# Nanobody mutations against an OmpA family protein

The target is an OmpA family protein from Flavobacterium soyae.

Target sequence: MTDIIKYLKNVKNTSVLVAGHSDNVGNRDLNIALAQKRADFSKNYLIKNGIEASRIVTESKGPDEPIGDNMTSEGKASNRRTVITIK

Starting nanobody, numbered sequentially along its chain: QVQLQESGGGLVQAGGSLRLSCAASGRTDGIAAMAWFRQTPGKEREFVAAINWDLGIILYADSVKGRLTISRGNAKNTVSLQMNVLKPDDTAVYYCAAASARRPLDFEYWGQGTQVTVSS

Computed backbone of the complex, before any changes:
């Protein structure tokens, strides 16, 4: 992510949206909270690598936006992710 | 050490879709992340999307948000780039890149690229 951190630093004055996601296993409210913690972990990682905290906005999508098949272990693992978008 | 092979490029009409694939071979047990970059002649290489499965991070460039989706492929150390609603501006050579777990954010390995051409 050095090239990615360099990219983020070069697109100054933009917001960095950090969205946490989960699989669909268990209670939905707990998954929303876990996805938020996943987003917070990624935010802290970006800060450690020199991205200003004021640029970073976190959110939780919980289990609501799957990209993998929640019926498979590989799909569930793919859904447990953080998606970073530049605004 | 690590060889990357892109596939899936080609000619497509605007509004169409393509799916790119990249497979890593060689000493792949330490690969933690893969990414797509693209380049048009005379311009700097542009970041497109990255996935780091050790950190659980997916990152997209603003220019491709909502149209392109990076995901891990079915095989180990394979990634795909699903490209939807393609525009002539998406015409480029698409390069696959990979990072090891020791430097999970530093893309050290690169493929030779696959051409994507979007006609109007």
């Amino acid at each position: 992510m050095t090239d990615i951190i360099k990219y983020l630093k070069n697109v100054k004055n933009t917001s960095v949206l950090v969205a946490g996601h989960s699989d669909n296993v268990g209670n939905r409210d707990l998954n929303i909270a876990l996805a938020q913690k996943r987003a917070d972990f990624s935010k802290n990682y970006l800060i450690k690598n020199g991205i200003e905290a004021s640029r970073i906005v976190t959110e939780s999508k919980g289990p609501d936006e799957p990209i993998g098949d929640n019926m498979t272990s590989e799909g569930k693992a793919s859904n447990r992710r953080t998606v970073i978008t530049i605004k | 050490q690590v060889q990357l092979q892109e596939s899936g490029g080609g000619l497509v009409q605007a509004g169409g879709s393509l799916r790119l694939s990249c497979a890593a071979s060689g000493r792949t047990d330490g690969i933690a992340a893969m990414a797509w970059f693209r380049q048009t002649p005379g311009k700097e290489r542009e970041f497109v999307a990255a996935i780091n499965w050790d950190l659980g991070i997916i990152l997209y460039a603003d220019s491709v948000k909502g149209r392109l989706t990076i995901s891990r492929g079915n095989a180990k150390n394979t990634v795909s780039l699903q490209m939807n609603v393609l525009k002539p501006d998406d015409t480029a050579v698409y390069y696959c890149a990979a990072a090891s777990a020791r430097r999970p954010l530093d893309f050290e390995y690169w493929g030779q690229g696959t051409q994507v051409t979007v006609s109007s």

All structures and effects described here are computed predictions, with no binding measurements behind them.

## Trial 1

In the binder's CDR2, L55 has no steady target contact, while I57 rests against target M1 and I84. What happens with L55->F and I57->L together?

The pair is predicted to weaken binding, so the starting design remains the parent. No reliable bound structure emerges, leaving it unclear which mutation is responsible.

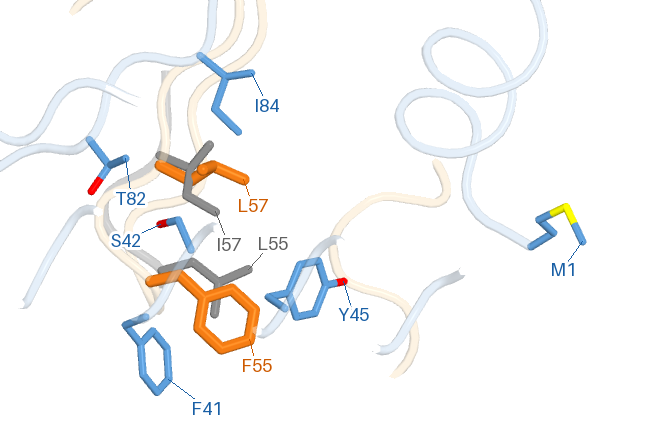
I57->L and L55->F near target M1, Y45 and I84, with old side chains in gray, new ones in orange and target residues in blue. Only one of the repeated predictions is pictured each time, with dashes for its possible hydrogen bonds; the discussion ignores those that don't recur across predictions.

## Trial 2

Neither R102 nor E108 in the binder's CDR3 touches the target consistently. How do R102->A and E108->R affect binding?

They are predicted to strengthen it, and both enter the parent. Neither new residue makes a steady contact, but binder framework residues Y60 and D62 gain backbone hydrogen bonds with target I86. D62 also gains a salt bridge to target K87, while losing its packing against I86. The benefit seems indirect and cannot be assigned to either mutation.

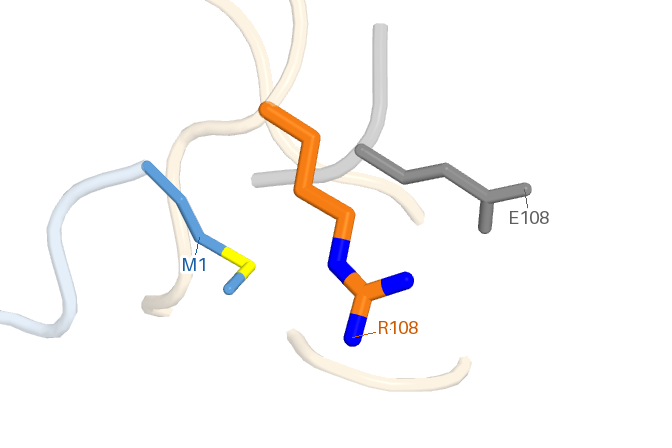
E108->R, shown with target M1.

## Trial 3

Binder I57 lies against target I84, while F107 in CDR3 touches target I4 and shares a backbone hydrogen bond with T2. What follows from I57->N with F107->L?

Binding is predicted to weaken greatly, and no dependable complex is obtained. A polar asparagine may suit the hydrophobic target I84 poorly, although the change at 107 could also contribute.

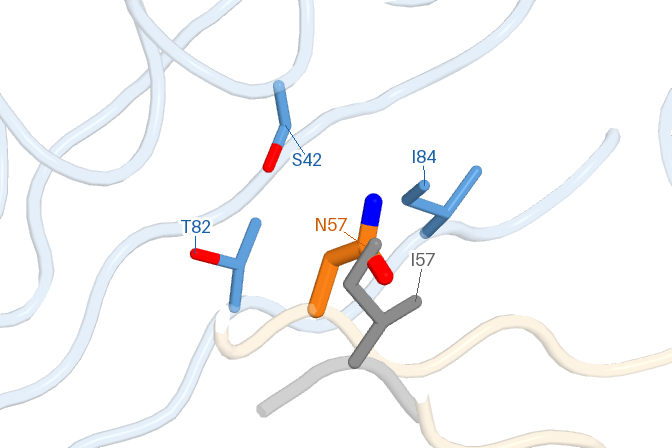
I57->N beside target S42, T82 and I84.

## Trial 4

The parent's F107 contacts target T2 and I4. What does F107->I do by itself?

This mutation is predicted to weaken binding. I107 trades those contacts for a backbone hydrogen bond to target D3. Other contacts appear, including binder A61 against target Y7, but binder Y60 and D62 lose their backbone bonds to target I86. The gains may fail to offset the losses.

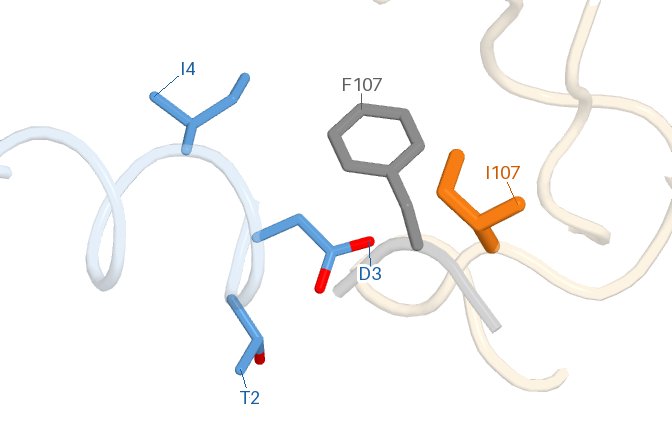
F107->I beside target T2, D3 and I4.

## Trial 5

Binder I58 in CDR2 forms backbone hydrogen bonds with T82 and I84 of a target strand and leans on V83 between them. What is the effect of I58->T?

Predicted binding weakens sharply, and the binder cannot be placed with confidence. Threonine keeps isoleucine's branched shape but is smaller and polar, which suggests that the strand pairing needs hydrophobic support from this side chain.

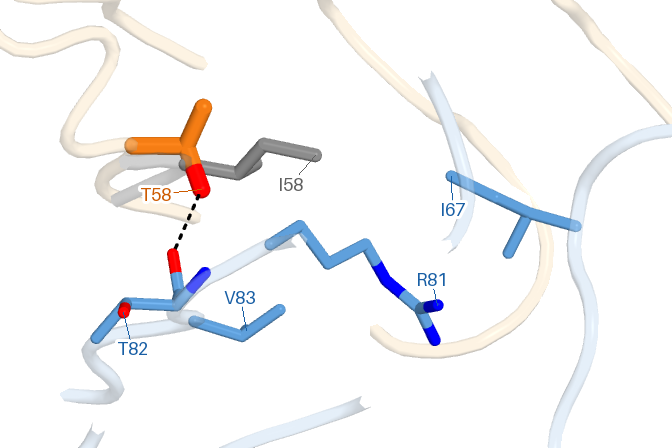
I58->T with target I67, R81, T82 and V83.

## Trial 6

Binder F107 still meets target I4 and the backbone of T2. How does F107->V fare?

Valine is predicted to weaken binding. It only grazes target M1 and D3. Binder F37, L55 and A61 gain packing, but the backbone bonds to target I86 and the salt bridge to K87 disappear. Like isoleucine, valine may give up the ring's contact without enough in return.

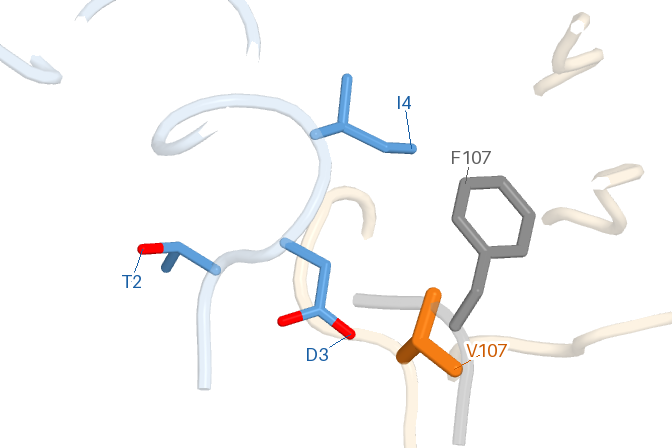
F107->V near target T2, D3 and I4.

## Trial 7

F107->G removes the binder side chain that touches target I4, at a residue that also bonds to the backbone of target T2. What happens to binding?

It is predicted to strengthen greatly, and G107 joins the parent. Glycine makes no steady contact, but the binder shifts, bringing its F37, L55 and L59 against target D3, Y45 and Y7, respectively. The backbone bonds to target I86 are lost, so they appear dispensable. Removing bulk may allow a better seating that phenylalanine, isoleucine and valine obstruct.

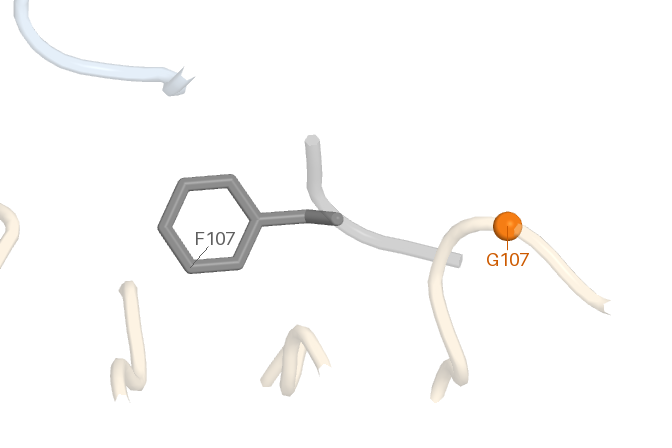
F107->G, with the old binder laid onto the new pose and no target residue close enough to draw.

## Trial 8

Binder N52 in CDR2 has no lasting contact with the target. What does N52->Y bring?

A large weakening of binding is predicted. Y52 reaches target I4, but binder F37, L55 and I57 lose their respective contacts with target D3, Y45 and I84. The bulky ring probably makes its own contact at the expense of the surrounding fit.

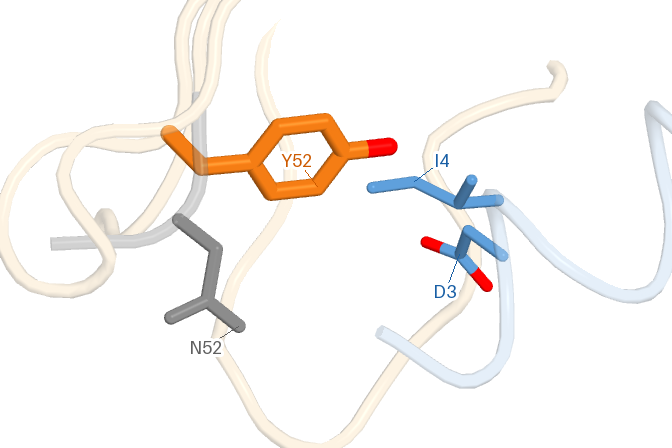
N52->Y next to target D3 and I4.

## Trial 9

Binder I57 now touches target I4, S42, Y45 and I84, while CDR3 residues L105 and G107 lack steady contacts. What comes of combining I57->M, L105->V and G107->A?

The combination is predicted to strengthen binding, and all three mutations are carried forward. V105 settles against target M1, T2 and D3. M57 retains target I4, S42 and Y45 but leaves I84, and A107 makes no steady contact. Closer packing at the target's N-terminus is a plausible reason, though the individual contributions are not separated.

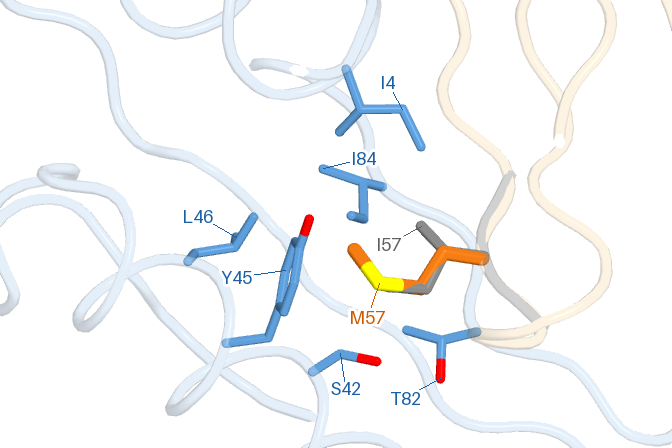
I57->M among target I4, S42, Y45 and I84.

## Trial 10

Binder N52 just brushes target T2, and M57 sits against the target's helical residues I4, S42 and Y45. How does binding respond to N52->G with M57->L?

It is predicted to weaken severely, with no trustworthy bound arrangement to inspect. Glycine might loosen CDR2, or branched leucine might fit less well than flexible methionine.

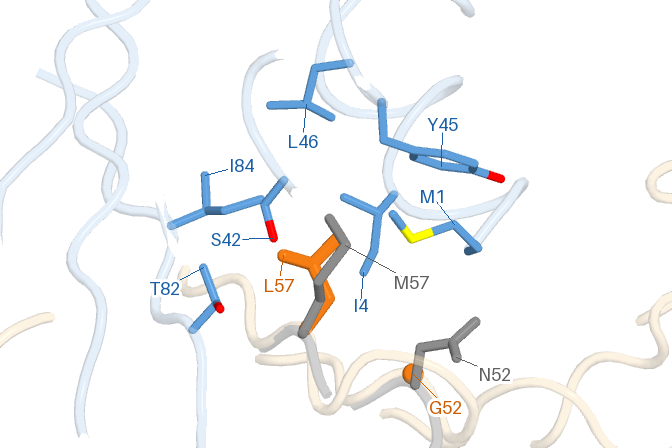
M57->L and N52->G with target M1, I4, S42 and Y45.

## Trial 11

Binder M57 contacts target I4, S42 and Y45, while binder R108 forms a salt bridge with target D3 near the like-charged K6. What do M57->I and R108->A do?

Together they are predicted to weaken binding greatly. The pose shifts, I57 meets target M1 and I84 instead, and A108 has no steady contact. Binder L55 and L59 also part from target Y45 and L8, respectively. Poorer packing against the helices, the missing salt bridge or both could be responsible.

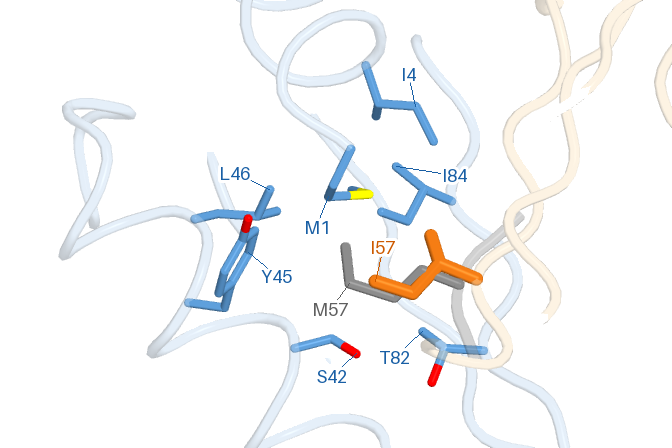
M57->I amid target M1, I4, S42, Y45 and I84.

## Trial 12

Binder D106 in CDR3 makes a salt bridge with target K6. What is the result of D106->G?

Predicted binding is essentially unchanged, and the parent keeps D106. Glycine has no steady contact, and binder V105 loses touch with target T2. The salt bridge may add little, as is common when water competes for charged groups.

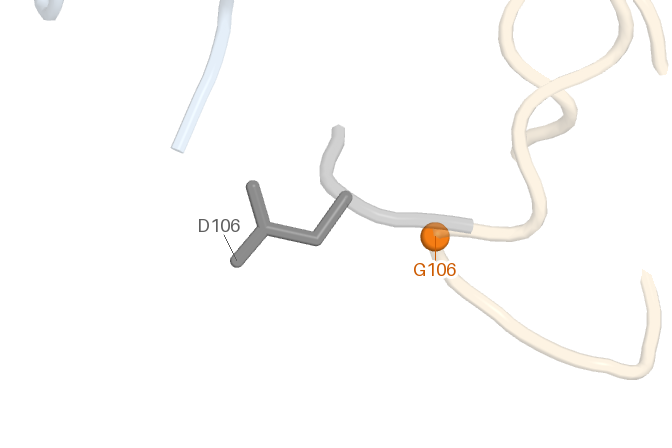
D106->G, with the old binder overlaid on the new pose and no target residue near enough to show.

## Trial 13

Binder R108 pairs with target D3 but also lies near the positive target K6. How does R108->H compare?

Binding is predicted to stay about the same, so R108 is retained. Histidine forms a hydrogen bond to target D3. That bond, perhaps with less repulsion from K6, seems an adequate substitute for the salt bridge.

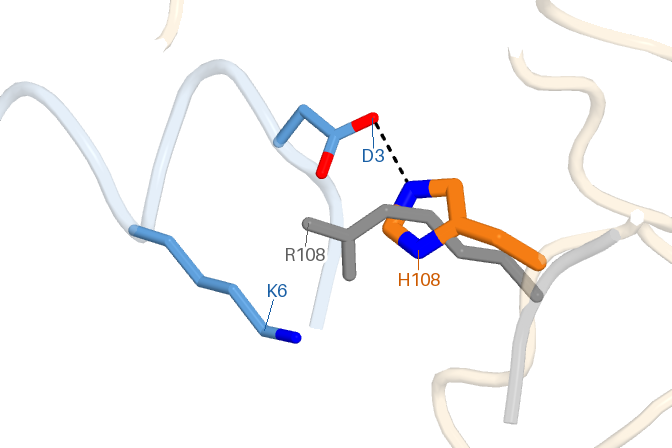
R108->H beside target D3 and K6.

## Trial 14

Binder I58 rests on target R81 and V83 while pairing with the backbone of T82 and I84. What does I58->W change?

Tryptophan is predicted to weaken binding greatly. It preserves those contacts and adds target I67, but the binder shifts: its M57 leaves target I4, and its L59 leaves target Y7 and L8. Accommodating the large ring apparently pulls neighboring side chains away from the helix.

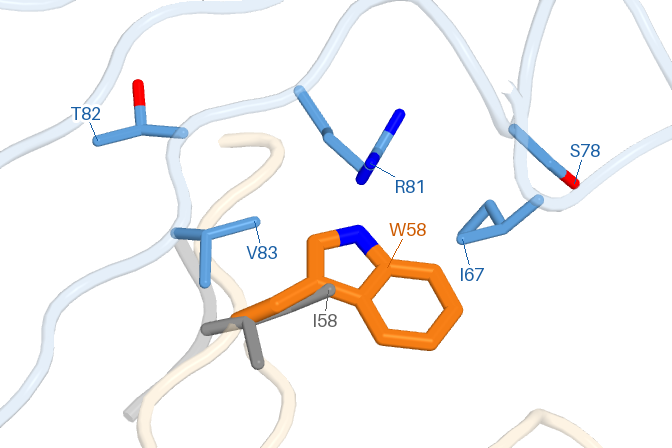
I58->W with target I67, S78, R81, T82 and V83.

## Trial 15

Binder A35 in CDR1 skims target D3, L55 touches target Y45, and I58 lies along target R81 to I84. What happens with A35->H, L55->Q and I58->F?

Much weaker binding is predicted. H35 presses against target D3, Q55 only brushes target M1 and Y45, and F58 keeps its backbone bonds but loses target V83. The binder moves, and its M57 loses target I4 and Y45. This resembles the effect of tryptophan at 58, but any of the three mutations could contribute.

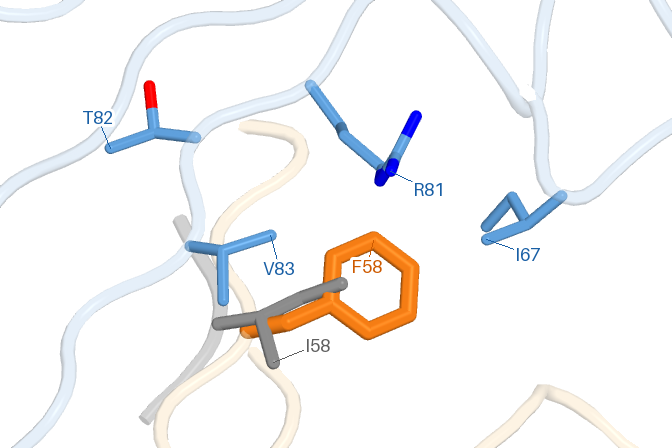
I58->F near target I67, R81, T82 and V83.

## Trial 16

Binder V105 nestles against target M1, T2 and D3. What follows from V105->M?

This single mutation is predicted to weaken binding by a wide margin. Methionine retains only a glancing contact with target D3. Compact, branched valine seems to match the target's N-terminus better than a long side chain does.

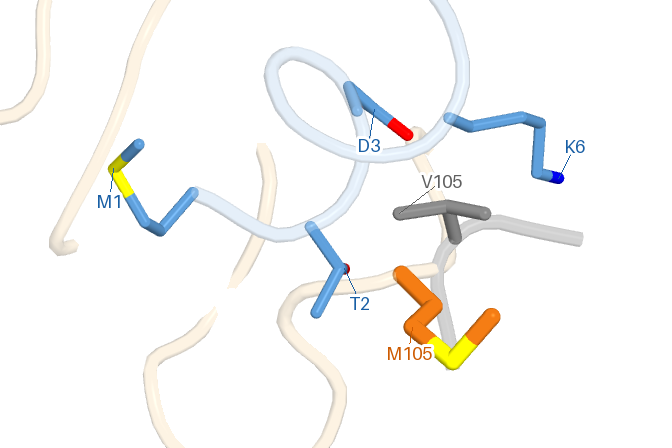
V105->M with target M1, T2, D3 and K6.

## Trial 17

Binder M57 meets target I4, S42 and Y45, V105 covers target M1 to D3, and R108 pairs with that same D3. How do M57->I, V105->F and R108->G fare?

The set is predicted to weaken binding sharply. I57 turns to target M1 and I84, F105 touches and hydrogen-bonds only to target D3, and G108 has no steady partner. Binder L59 and A61 lose target L8 and Y7, respectively. Reduced contact with both the helices and the N-terminus probably matters, with no single mutation isolated.

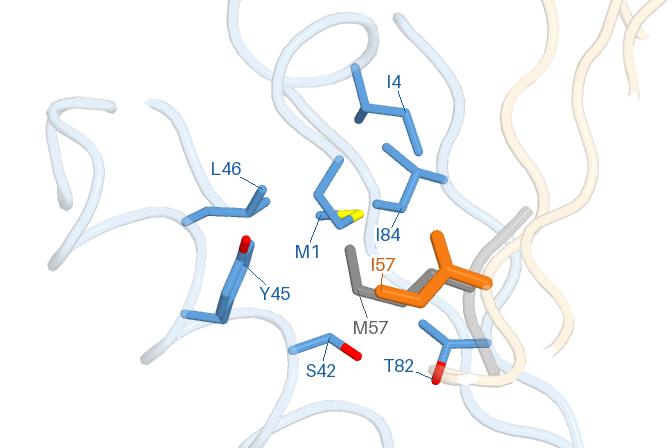
M57->I surrounded by target M1, I4, S42, Y45 and I84.

## Trial 18

Binder G56 bonds to the backbone of target T82, M57 touches target I4, S42 and Y45, and I58 runs along target R81 to I84. What do G56->N, M57->T and I58->Q do?

Binding is predicted to weaken greatly, and no reliable pose is found. These polar replacements probably strip CDR2 of hydrophobic packing, and losing glycine may also restrict its backbone.

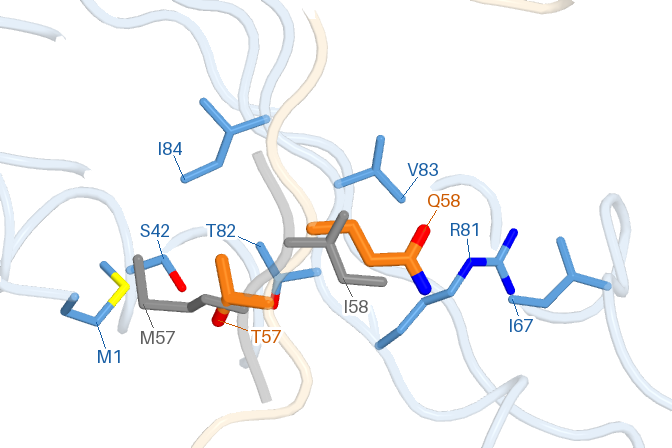
I58->Q and M57->T near target S42, R81, V83 and I84.

## Trial 19

Binder M57 lies against target I4, S42 and Y45, A102 has no steady contact, and V105 touches target M1 to D3. What results from M57->I, A102->E and V105->F?

The prediction is a large weakening of binding. In a shifted pose, I57 touches only target I84, E102 finds no steady partner, and F105 reaches target I4, I5 and Y45. Binder R108 loses its salt bridge to target D3. The ring may be a poor substitute on the surface that M57 covered, though the three effects cannot be disentangled.

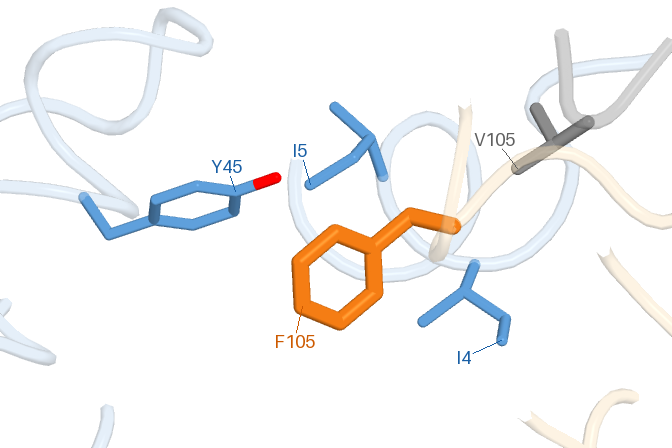
V105->F with target I4, I5 and Y45, the old binder laid onto the new pose.

## The best design

The design from trial 9 is the best overall and is predicted to bind far more strongly than the starting nanobody. It carries I57->M, R102->A, L105->V, F107->A (by way of glycine) and E108->R, and its interface is modelled with confidence.

Final sequence: QVQLQESGGGLVQAGGSLRLSCAASGRTDGIAAMAWFRQTPGKEREFVAAINWDLGMILYADSVKGRLTISRGNAKNTVSLQMNVLKPDDTAVYYCAAASAARPVDARYWGQGTQVTVSS

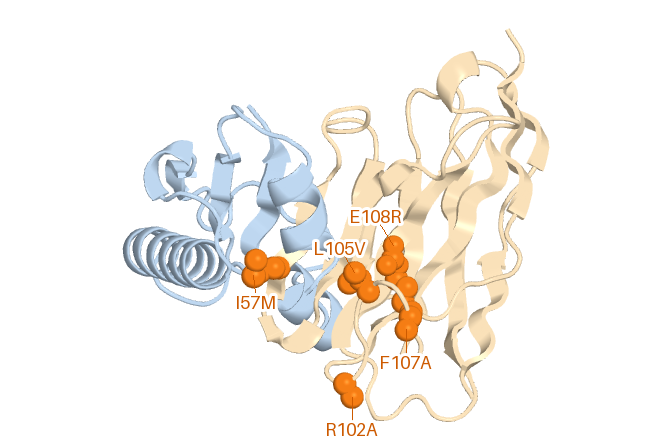
The final complex, with the target in pale blue, the binder in pale orange and side chains that differ from the start as orange spheres.

## What this target wants from a binder

The predictions favor a binder whose G56, I58 and Y60 pair with the target strand at T82 and I84, while nearby hydrophobic side chains cover the helices. Binder L55 meets target Y45, M57 meets target I4, S42 and Y45, and L59 meets target I4, Y7, L8 and I84. The binder's framework extends this surface, with F47 and A61 on target Y7 and F37 on target D3.

Isoleucine is favored at binder position 58, where both polar threonine and bulky tryptophan are very costly. Methionine appears to suit 57, although it is only ever tested alongside other mutations. In CDR3, the predictions favor compact valine at 105 and a tiny residue, glycine or alanine, at 107. Charge seems less important, since 106 tolerates glycine and 108 can reach target D3 with either arginine or histidine.

The predictions argue against polar residues at binder positions 57 and 58, larger side chains at 105 and 107, and aromatic rings at 52 or 58, which can gain a local contact while disturbing the packing around them.